# Refining a nanobody against a staphylococcal exotoxin domain

The target is an exotoxin beta-grasp domain-containing protein from Staphylococcus, possibly just one domain of it. Its site consists mainly of a beta strand and the loops at either end.

Target sequence: MDYVKKVSLSVKTKQGDFSIQKDSPFTIYKEQVSLKELDFKIRKELIKDHGLYKDNKKGGTIVVKMNSDDPTQKYTFELDKKLQDHRMGDVVDSKNIKEIIVEL

Starting nanobody: QVQLQESGGGLVQAGGSLRLSCAASGNLDGVEYMGWYRQAPGKEREFVASIDRGGKTYYADSVKGRFTISRDNAKNTVYLQMNSLKPEDTAVYYCAVTKRRGGYVSRPDNYWGQGTQVTVSS

A model of the two together, with the target as the first chain:
């Protein structure tokens, strides 16, 4: 049995006074996924299809929102901050991920 | 560190009202949300309501239309007006202040009060 969860990946990219939003499916193949794996796979998609690390696009945020009425149920990755290893092994139940919102 | 002082709990009959207060003090830099959670015996703590820095409010579905959260910024105090109370609202109500931890990856982190008992009799 192969687990598959598809969530919305919404990427908003600012260029001067304009912004472009692109929505696409993002696929997770594990019921339990680490923050390290999420970071790697989302960043890979941003590099491939959204211009991360091209034309001075090196910063921004990734927000992984959970399916909850509680607005604190989220994880935020700040792409311009120093990497901290102690949280990257934390695991998330992928069925509870509602959406992923990126601002570049 | 943050200190939270809840008040306003008690015993009330179904259909009645209570107003909870929570005064926050200490280091309030970086607060994103102030709000309320509750825990009934044998159950996990659950979200009730919160308010963000911009004044936007958030409610659990089970309390929408009956509970109202509000804030007095001058006093760093959050209030929960609870109307049309039901026996299933019986719980210890905890005030929470939510800060975002710094760093590359973060999730909001809560500071908790001691809790105040709310008991709704049928």
């Amino acid at each position: 049995m192969d687990y598959v969860k598809k969530v919305s990946l919404s990427v908003k990219t600012k260029q001067g006074d304009f912004s472009i939003q692109k929505d696409s499916p993002f696929t997770i193949y594990k019921e339990q996924v680490s923050l390290k794996e999420l970071d790697f796979k989302i960043r890979k998609e941003l590099i491939k299809d959204h211009g991360l690390y091209k034309d001075n696009k090196k910063g921004g945020t990734i927000v992984v929102k959970m399916n909850s009425d509680d607005p604190t149920q989220k994880y935020t990755f700040e792409l311009d901050k120093k990497l901290q290893d102690h949280r990257m092994g934390d695991v998330v139940d992928s069925k509870n991920i509602k959406e992923i919102i990126v601002e570049l | 560190q943050v200190q939270l002082q809840e008040s306003g709990g008690g015993l009330v009959q179904a259909g009645g009202s209570l107003r909870l207060s929570c005064a926050a003090s200490g280091n309030l830099d970086g607060v994103e949300y102030m709000g309320w959670y509750r825990q009934a015996p044998g159950k996990e703590r659950e979200f009730v309501a919160s308010i963000d820095r911009g004044g936007k409010t958030y409610y659990a579905d089970s309390v929408k239309g009956r509970f109202t959260i509000s804030r007095d910024n001058a006093k760093n105090t959050v209030y929960l007006q609870m109307n049309s109370l039901k026996p299933e609202d019986t719980a210890v109500y905890y005030c929470a202040v939510t800060k975002r931890r710094g760093g590359y990856v973060s999730r909001p982190d809560n500071y908790w009060g001691q809790g105040t008992q709310v008991t709704v009799s049928s």

The nanobody's framework, CDR1 and CDR2 meet the target loop D69–Q73, while CDR3 runs along the target strand K74–E78. All structures and outcomes here are computed predictions, not experimental measurements. Each step modifies the running best, initially the starting nanobody. Residues belong to the binder unless labelled as the target's.

## Around target P71 and T72

Step 1 is Y33V+P108N. Y33 in CDR1 rests on target P71 and T72 and hydrogen-bonds to target K74; P108 in CDR3 touches target T72 and K74. Predicted affinity falls. N108 bonds to the backbone of target T72, but V33 retains only the T72 contact, suggesting that valine is too small to replace the ring.

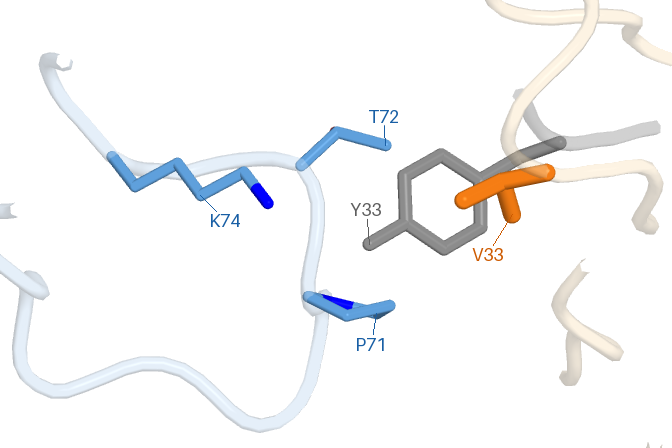
Y33V beside target P71, T72 and K74, with the old side chain gray, the new one orange and the target blue. Here and below, any dashes link polar atoms that lie close in one sampled model; only those that persist from model to model count as bonds in the text.

Step 2, Y58N+T98K+R107A, changes CDR2 and CDR3 residues lying against target P71, T72 and Y75, respectively. Predicted affinity falls sharply. No reliable pose emerges, so contacts cannot explain the loss.

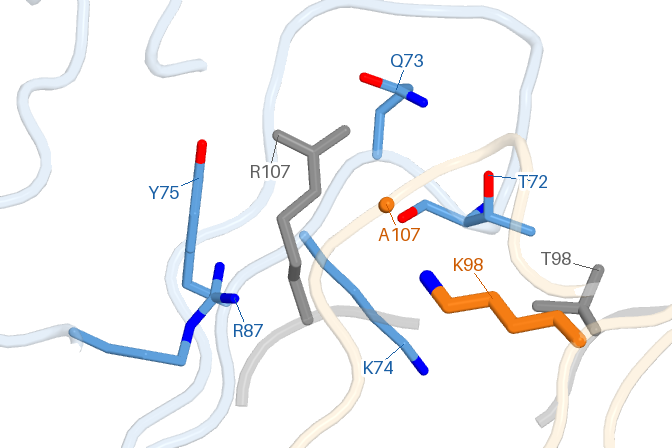
T98K and R107A, laid onto the earlier pose, near target T72 and Y75.

Step 3 makes T98L+G103L in CDR3. T98 touches target T72, while G103 grazes target E78, K81 and Q84. Predicted affinity falls, and the modelled complex is too uncertain to show why.

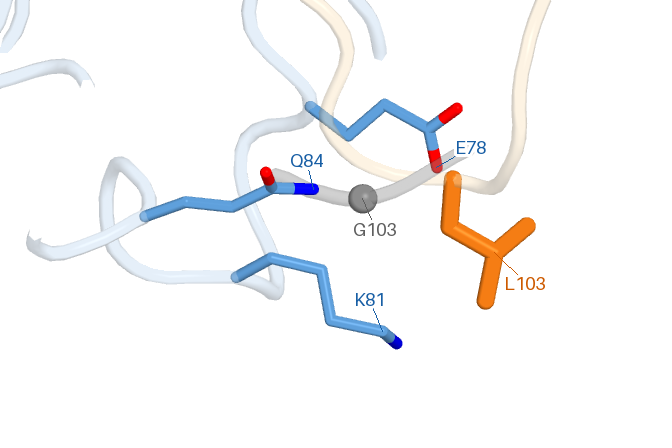
G103L near target E78, K81 and Q84.

## CDR3 along the target strand

Step 4 is Y58V+T98S+V105L. Y58 and T98 meet target P71 and T72, and V105 sits against target F77 and M88. The result is a fall in predicted affinity. The binder's placement is doubtful, leaving the cause open.

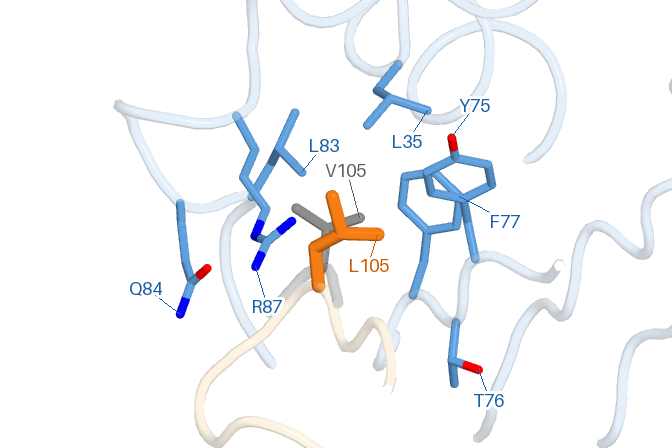
V105L near target L35, Y75 and F77.

Step 5, Y33F+T98H+V105R, alters two neighbors of target T72 and the valine against target F77 and M88. Predicted affinity holds about level. F33 and H98 preserve their packing, although the hydrogen bond to target K74 goes. R105 finds no stable partner, and P108 slips off target T72. The ring at 33 may matter more than its hydroxyl.

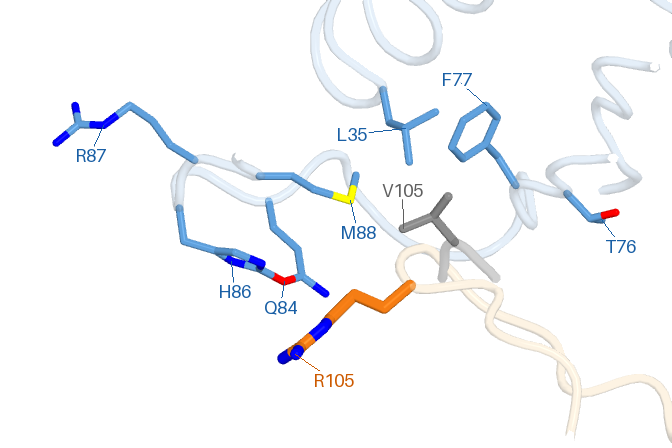
V105R near target F77, R87 and M88.

Step 6 makes G102Y+Y104W+S106R. G102 has no lasting contact, while Y104 and S106 pair their backbones with target E78 and T76. Y104 also hydrogen-bonds to target D39 and R43 and touches target K81, L83 and M88. Predicted affinity hardly changes. In a shifted pose, Y102 meets target T76 and E78, W104 lies among target residues including L35, F77 and L83, and R106 touches target Y75. G103 takes over the pairing with target T76. These gains may offset losses, including V105's packing.

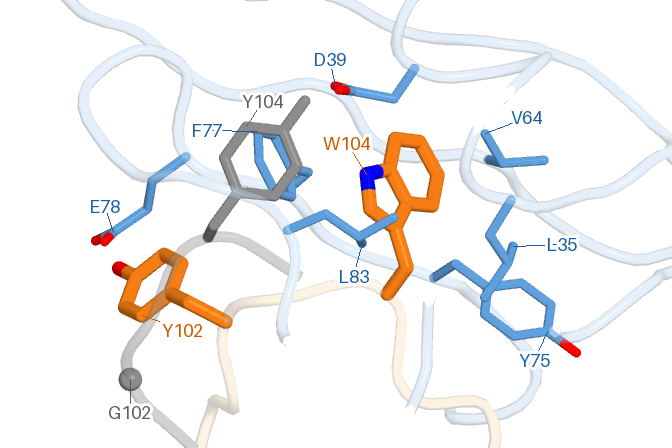
Y104W and G102Y near target L35, F77 and E78, with the old binder laid onto the new pose.

Step 7, Y33K+G103F, replaces the ring over target P71 and T72 and the glycine near target E78. Predicted affinity falls steeply, and no dependable pose results. Lysine might be repelled by target K74, or phenylalanine might crowd the strand.

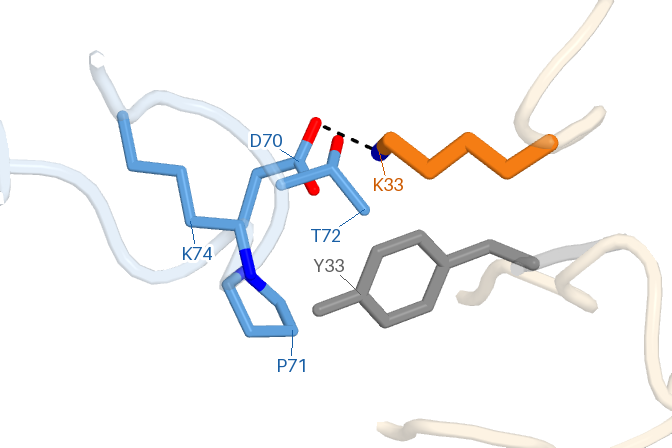
Y33K near target P71, T72 and K74.

Step 8 is G102P+Y104F, changing an unengaged glycine and the tyrosine bonded to target D39 and R43. Predicted affinity stays about the same. P102 remains free, F104 rests on target K81, K82 and Q84, and V105 leaves target M88. The tyrosine's hydrogen bonds appear dispensable.

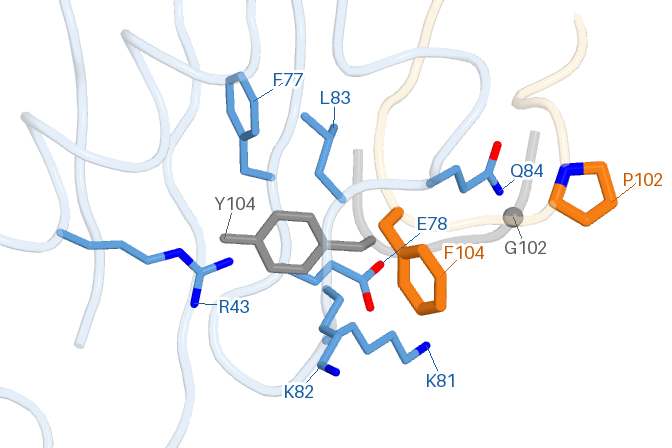
Y104F and G102P near target K81, K82 and Q84.

Step 9 makes R100K+R101E+V105T. R100 touches target T76 and forms a salt bridge with target E78, R101 lies near the like-charged target R87, and V105 contacts target F77 and M88. There is little change in predicted affinity. None of the new residues holds a contact, and Y104 leaves target M88. Either the lost contacts matter little or reduced repulsion compensates.

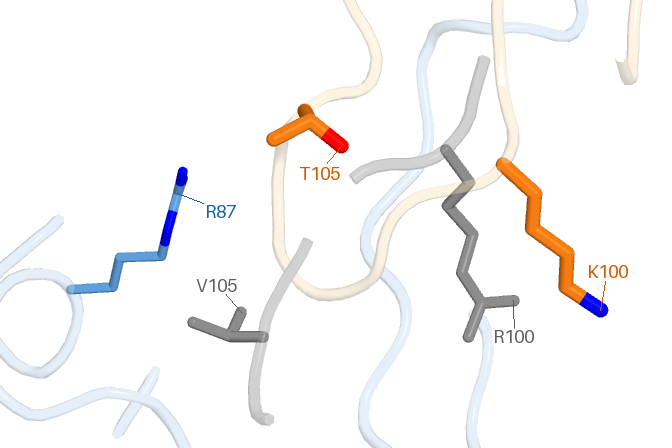
V105T and R100K with target R87, the old binder laid onto the new pose.

## The target loop and strand together

Step 10, S50L+R101S, changes a CDR2 serine grazing target P71 and the arginine near target R87. Predicted affinity is essentially unchanged. L50 settles against target P71 and S101 has no steady partner, so added packing and reduced repulsion seem to offer little here.

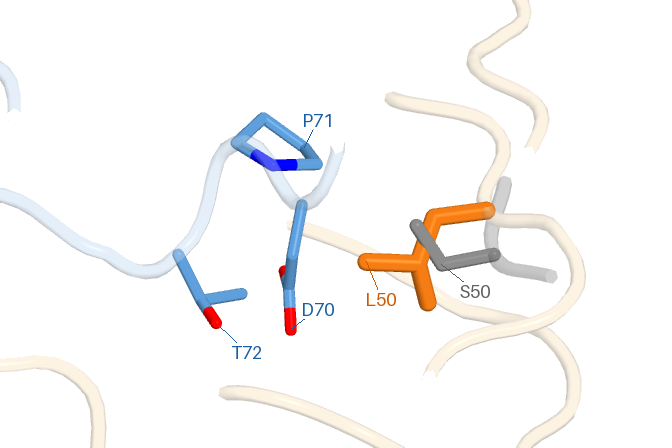
S50L near target D70, P71 and T72.

Step 11 is Y33F+V105D+S106P. Y33 contacts target P71, T72 and K74, V105 touches target F77 and M88, and S106 pairs its backbone with target T76. Predicted affinity rises, and all three replacements enter the running best.

P106 keeps the backbone bond while nestling against target L35, Y75, T76 and F77. F33 still covers target P71 and T72, and D105 only brushes target T76. Framework Y37 and the G103 backbone gain hydrogen bonds to target T72 and E78, respectively, and R107 gains a salt bridge to target D90. Y104 and P108 lose their packing on target M88 and T72. Proline plausibly stiffens CDR3 while covering a hydrophobic patch, though its effect is not isolated.

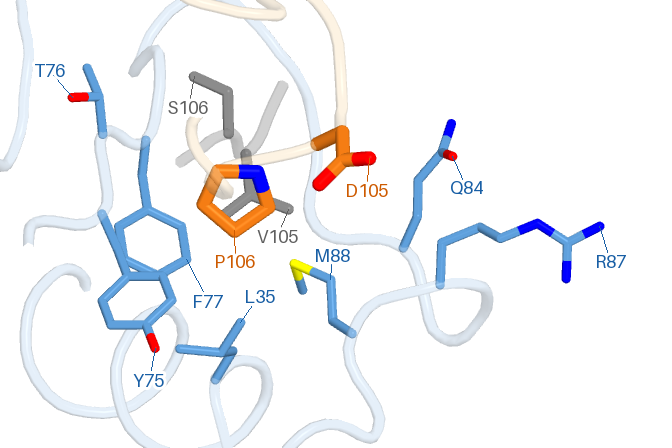
S106P and V105D near target L35, Y75, T76 and F77.

Step 12 makes E32L+D105T+P108G. In the running best, E32 of CDR1 forms a salt bridge with target K74, while D105 and P108 only skim the target. Predicted affinity falls a long way. L32 and G108 hold no contacts, and T105 grazes the strand. Y104 gains packing on target F77 and M88, but Y37, S50 and R100 lose contacts. Both the missing salt bridge and glycine's flexibility could contribute.

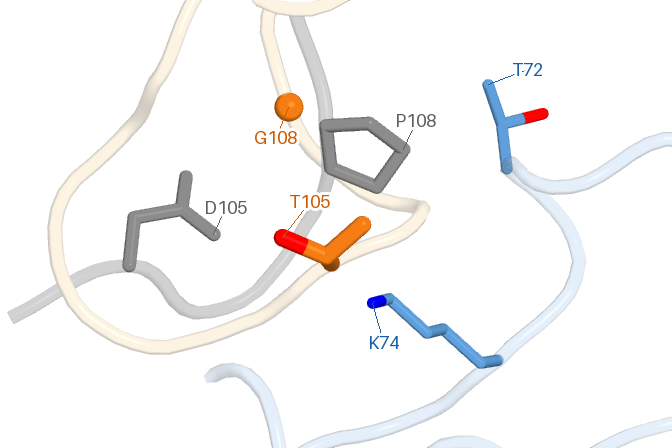
D105T and P108G with target T72 and K74, the old binder laid onto the new pose.

Step 13, F33I+G103Y, replaces the ring on target P71 and T72 and the glycine bonded to target E78. Predicted affinity falls. I33 keeps the ring's partners, but Y103 loses the backbone bond and merely brushes target R87, while S50 leaves target P71. Position 103 may need glycine's small size or backbone freedom, consistent with steps 3 and 7.

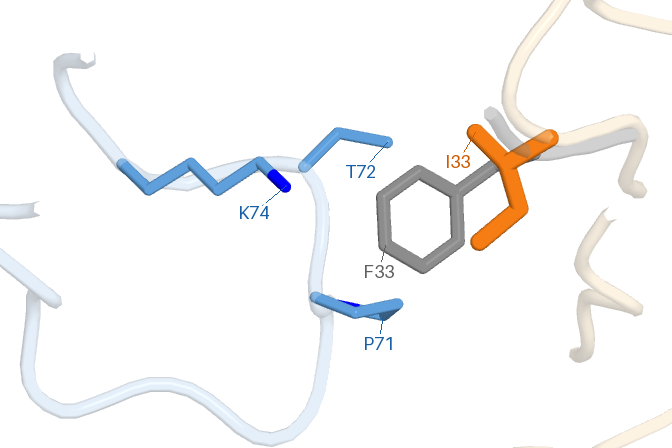
F33I near target P71, T72 and K74.

## CDR3 around target Y75 and its neighbors

Step 14 is Y58G+D105Q+R107Y. Y58 touches target P71, D105 skims target T76, and R107 lies on target Y75 while pairing with target D90. A large fall in predicted affinity follows. Without a trustworthy pose, lost packing and charge pairing are only possible explanations.

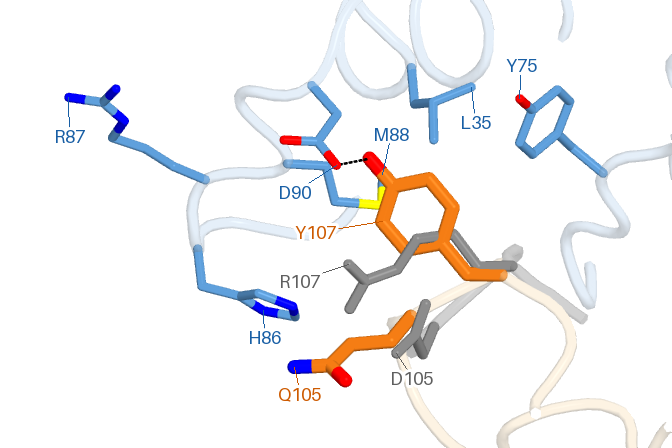
R107Y and D105Q near target Y75, R87 and D90.

Step 15, R107L+P108L, replaces that same arginine and the proline grazing target T72 and K74. Predicted affinity falls. L107 rests against target Y75 and R87, and L108 against target T72 and K74. This packing apparently cannot make up for the lost salt bridge to target D90.

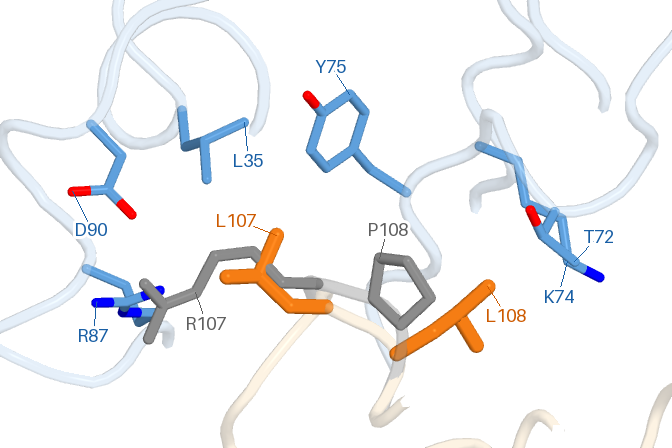
R107L and P108L near target T72, Y75 and D90.

Step 16 makes E32W+G102N+P106M. E32 pairs with target K74, G102 grazes target E78, and P106 covers the hydrophobic patch. Predicted affinity falls sharply. W32 and N102 make only glancing contact. M106 still touches target L35, Y75 and F77 but loses the backbone bond to target T76, and Y37, S50 and R100 also lose contacts. Hydrophobic bulk seems a poor substitute for the salt bridge and backbone pairing.

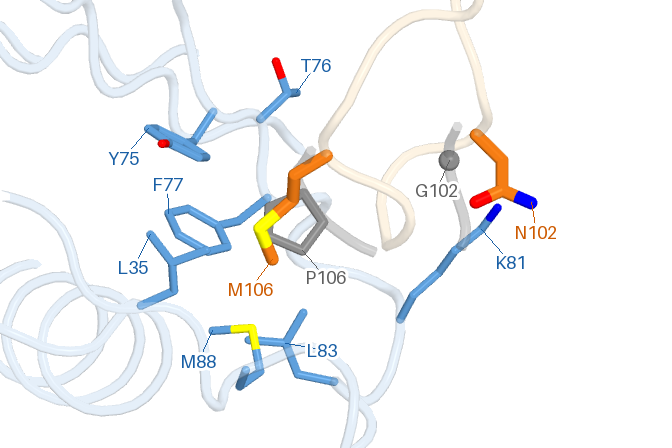
P106M and G102N near target L35, Y75, T76 and F77.

Step 17 is R100G+R101G. R100 touches target T76 and pairs with target E78, whereas R101 now has no stable partner. Predicted affinity barely moves. The salt bridge disappears, G101 brushes target T76, and G102 gains a backbone bond to that residue, which may compensate.

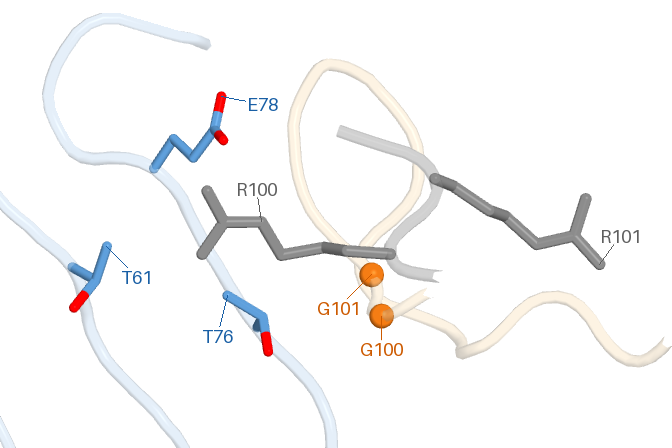
R100G and R101G near target T61, T76 and E78.

Step 18 makes P108N+N110Y in CDR3. P108 lightly touches target T72 and K74, and N110 has no lasting contact. Predicted affinity rises, and both replacements are kept. N108 hydrogen-bonds to the target backbone at T72 and K74. Y110 lies against target T72 and hydrogen-bonds to target T72 and Q73, while R107 adds packing on target D90. The pair probably helps by satisfying exposed polar groups where loop meets strand. P108N also appears in step 1, where Y33V may have masked a benefit.

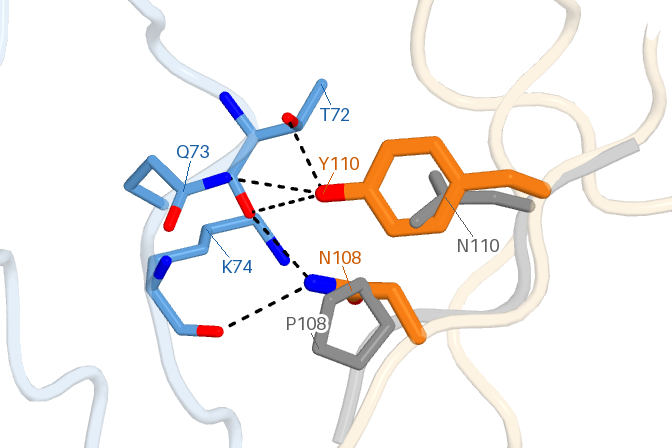
P108N and N110Y near target T72, Q73 and K74.

## The whole interface

The best design carries Y33F+V105D+S106P+P108N+N110Y. Its predicted affinity is far above the starting nanobody's, and its interface is modelled with moderate confidence.

Final sequence: QVQLQESGGGLVQAGGSLRLSCAASGNLDGVEFMGWYRQAPGKEREFVASIDRGGKTYYADSVKGRFTISRDNAKNTVYLQMNSLKPEDTAVYYCAVTKRRGGYDPRNDYYWGQGTQVTVSS

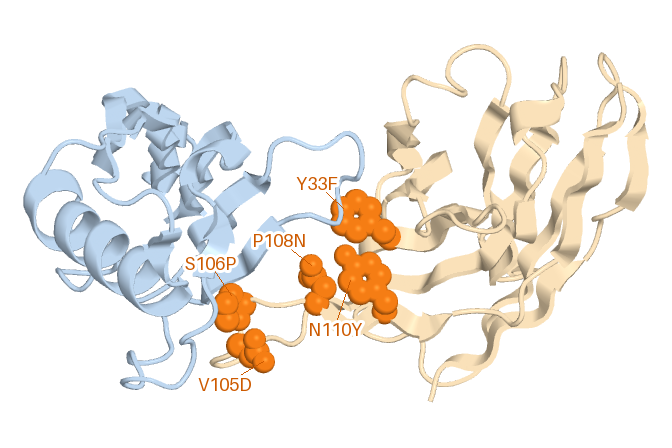
The final complex, with the target pale blue, the binder pale orange and side chains that differ from the start as orange spheres.

Along the target strand, the predictions favor proline at 106, covering target L35, Y75 and F77 while keeping the backbone bond to target T76. They favor hydrogen-bonding side chains at 108 and 110 facing target T72–K74, along with complementary charges: E32 for target K74 and R107 for target D90. Around the target's D69–T72 loop they favor aromatic rings at 33 and 58, beside the untested framework residues Y37 and F47.

Positions 100–102, 104 and 105 appear more tolerant. The changes to avoid are those that accompany falls in predicted affinity: bulk at 103, loss of the rings at 33 or 58, and removal of the charges at 32 or 107. Because every step combines replacements, each of these preferences remains an inference.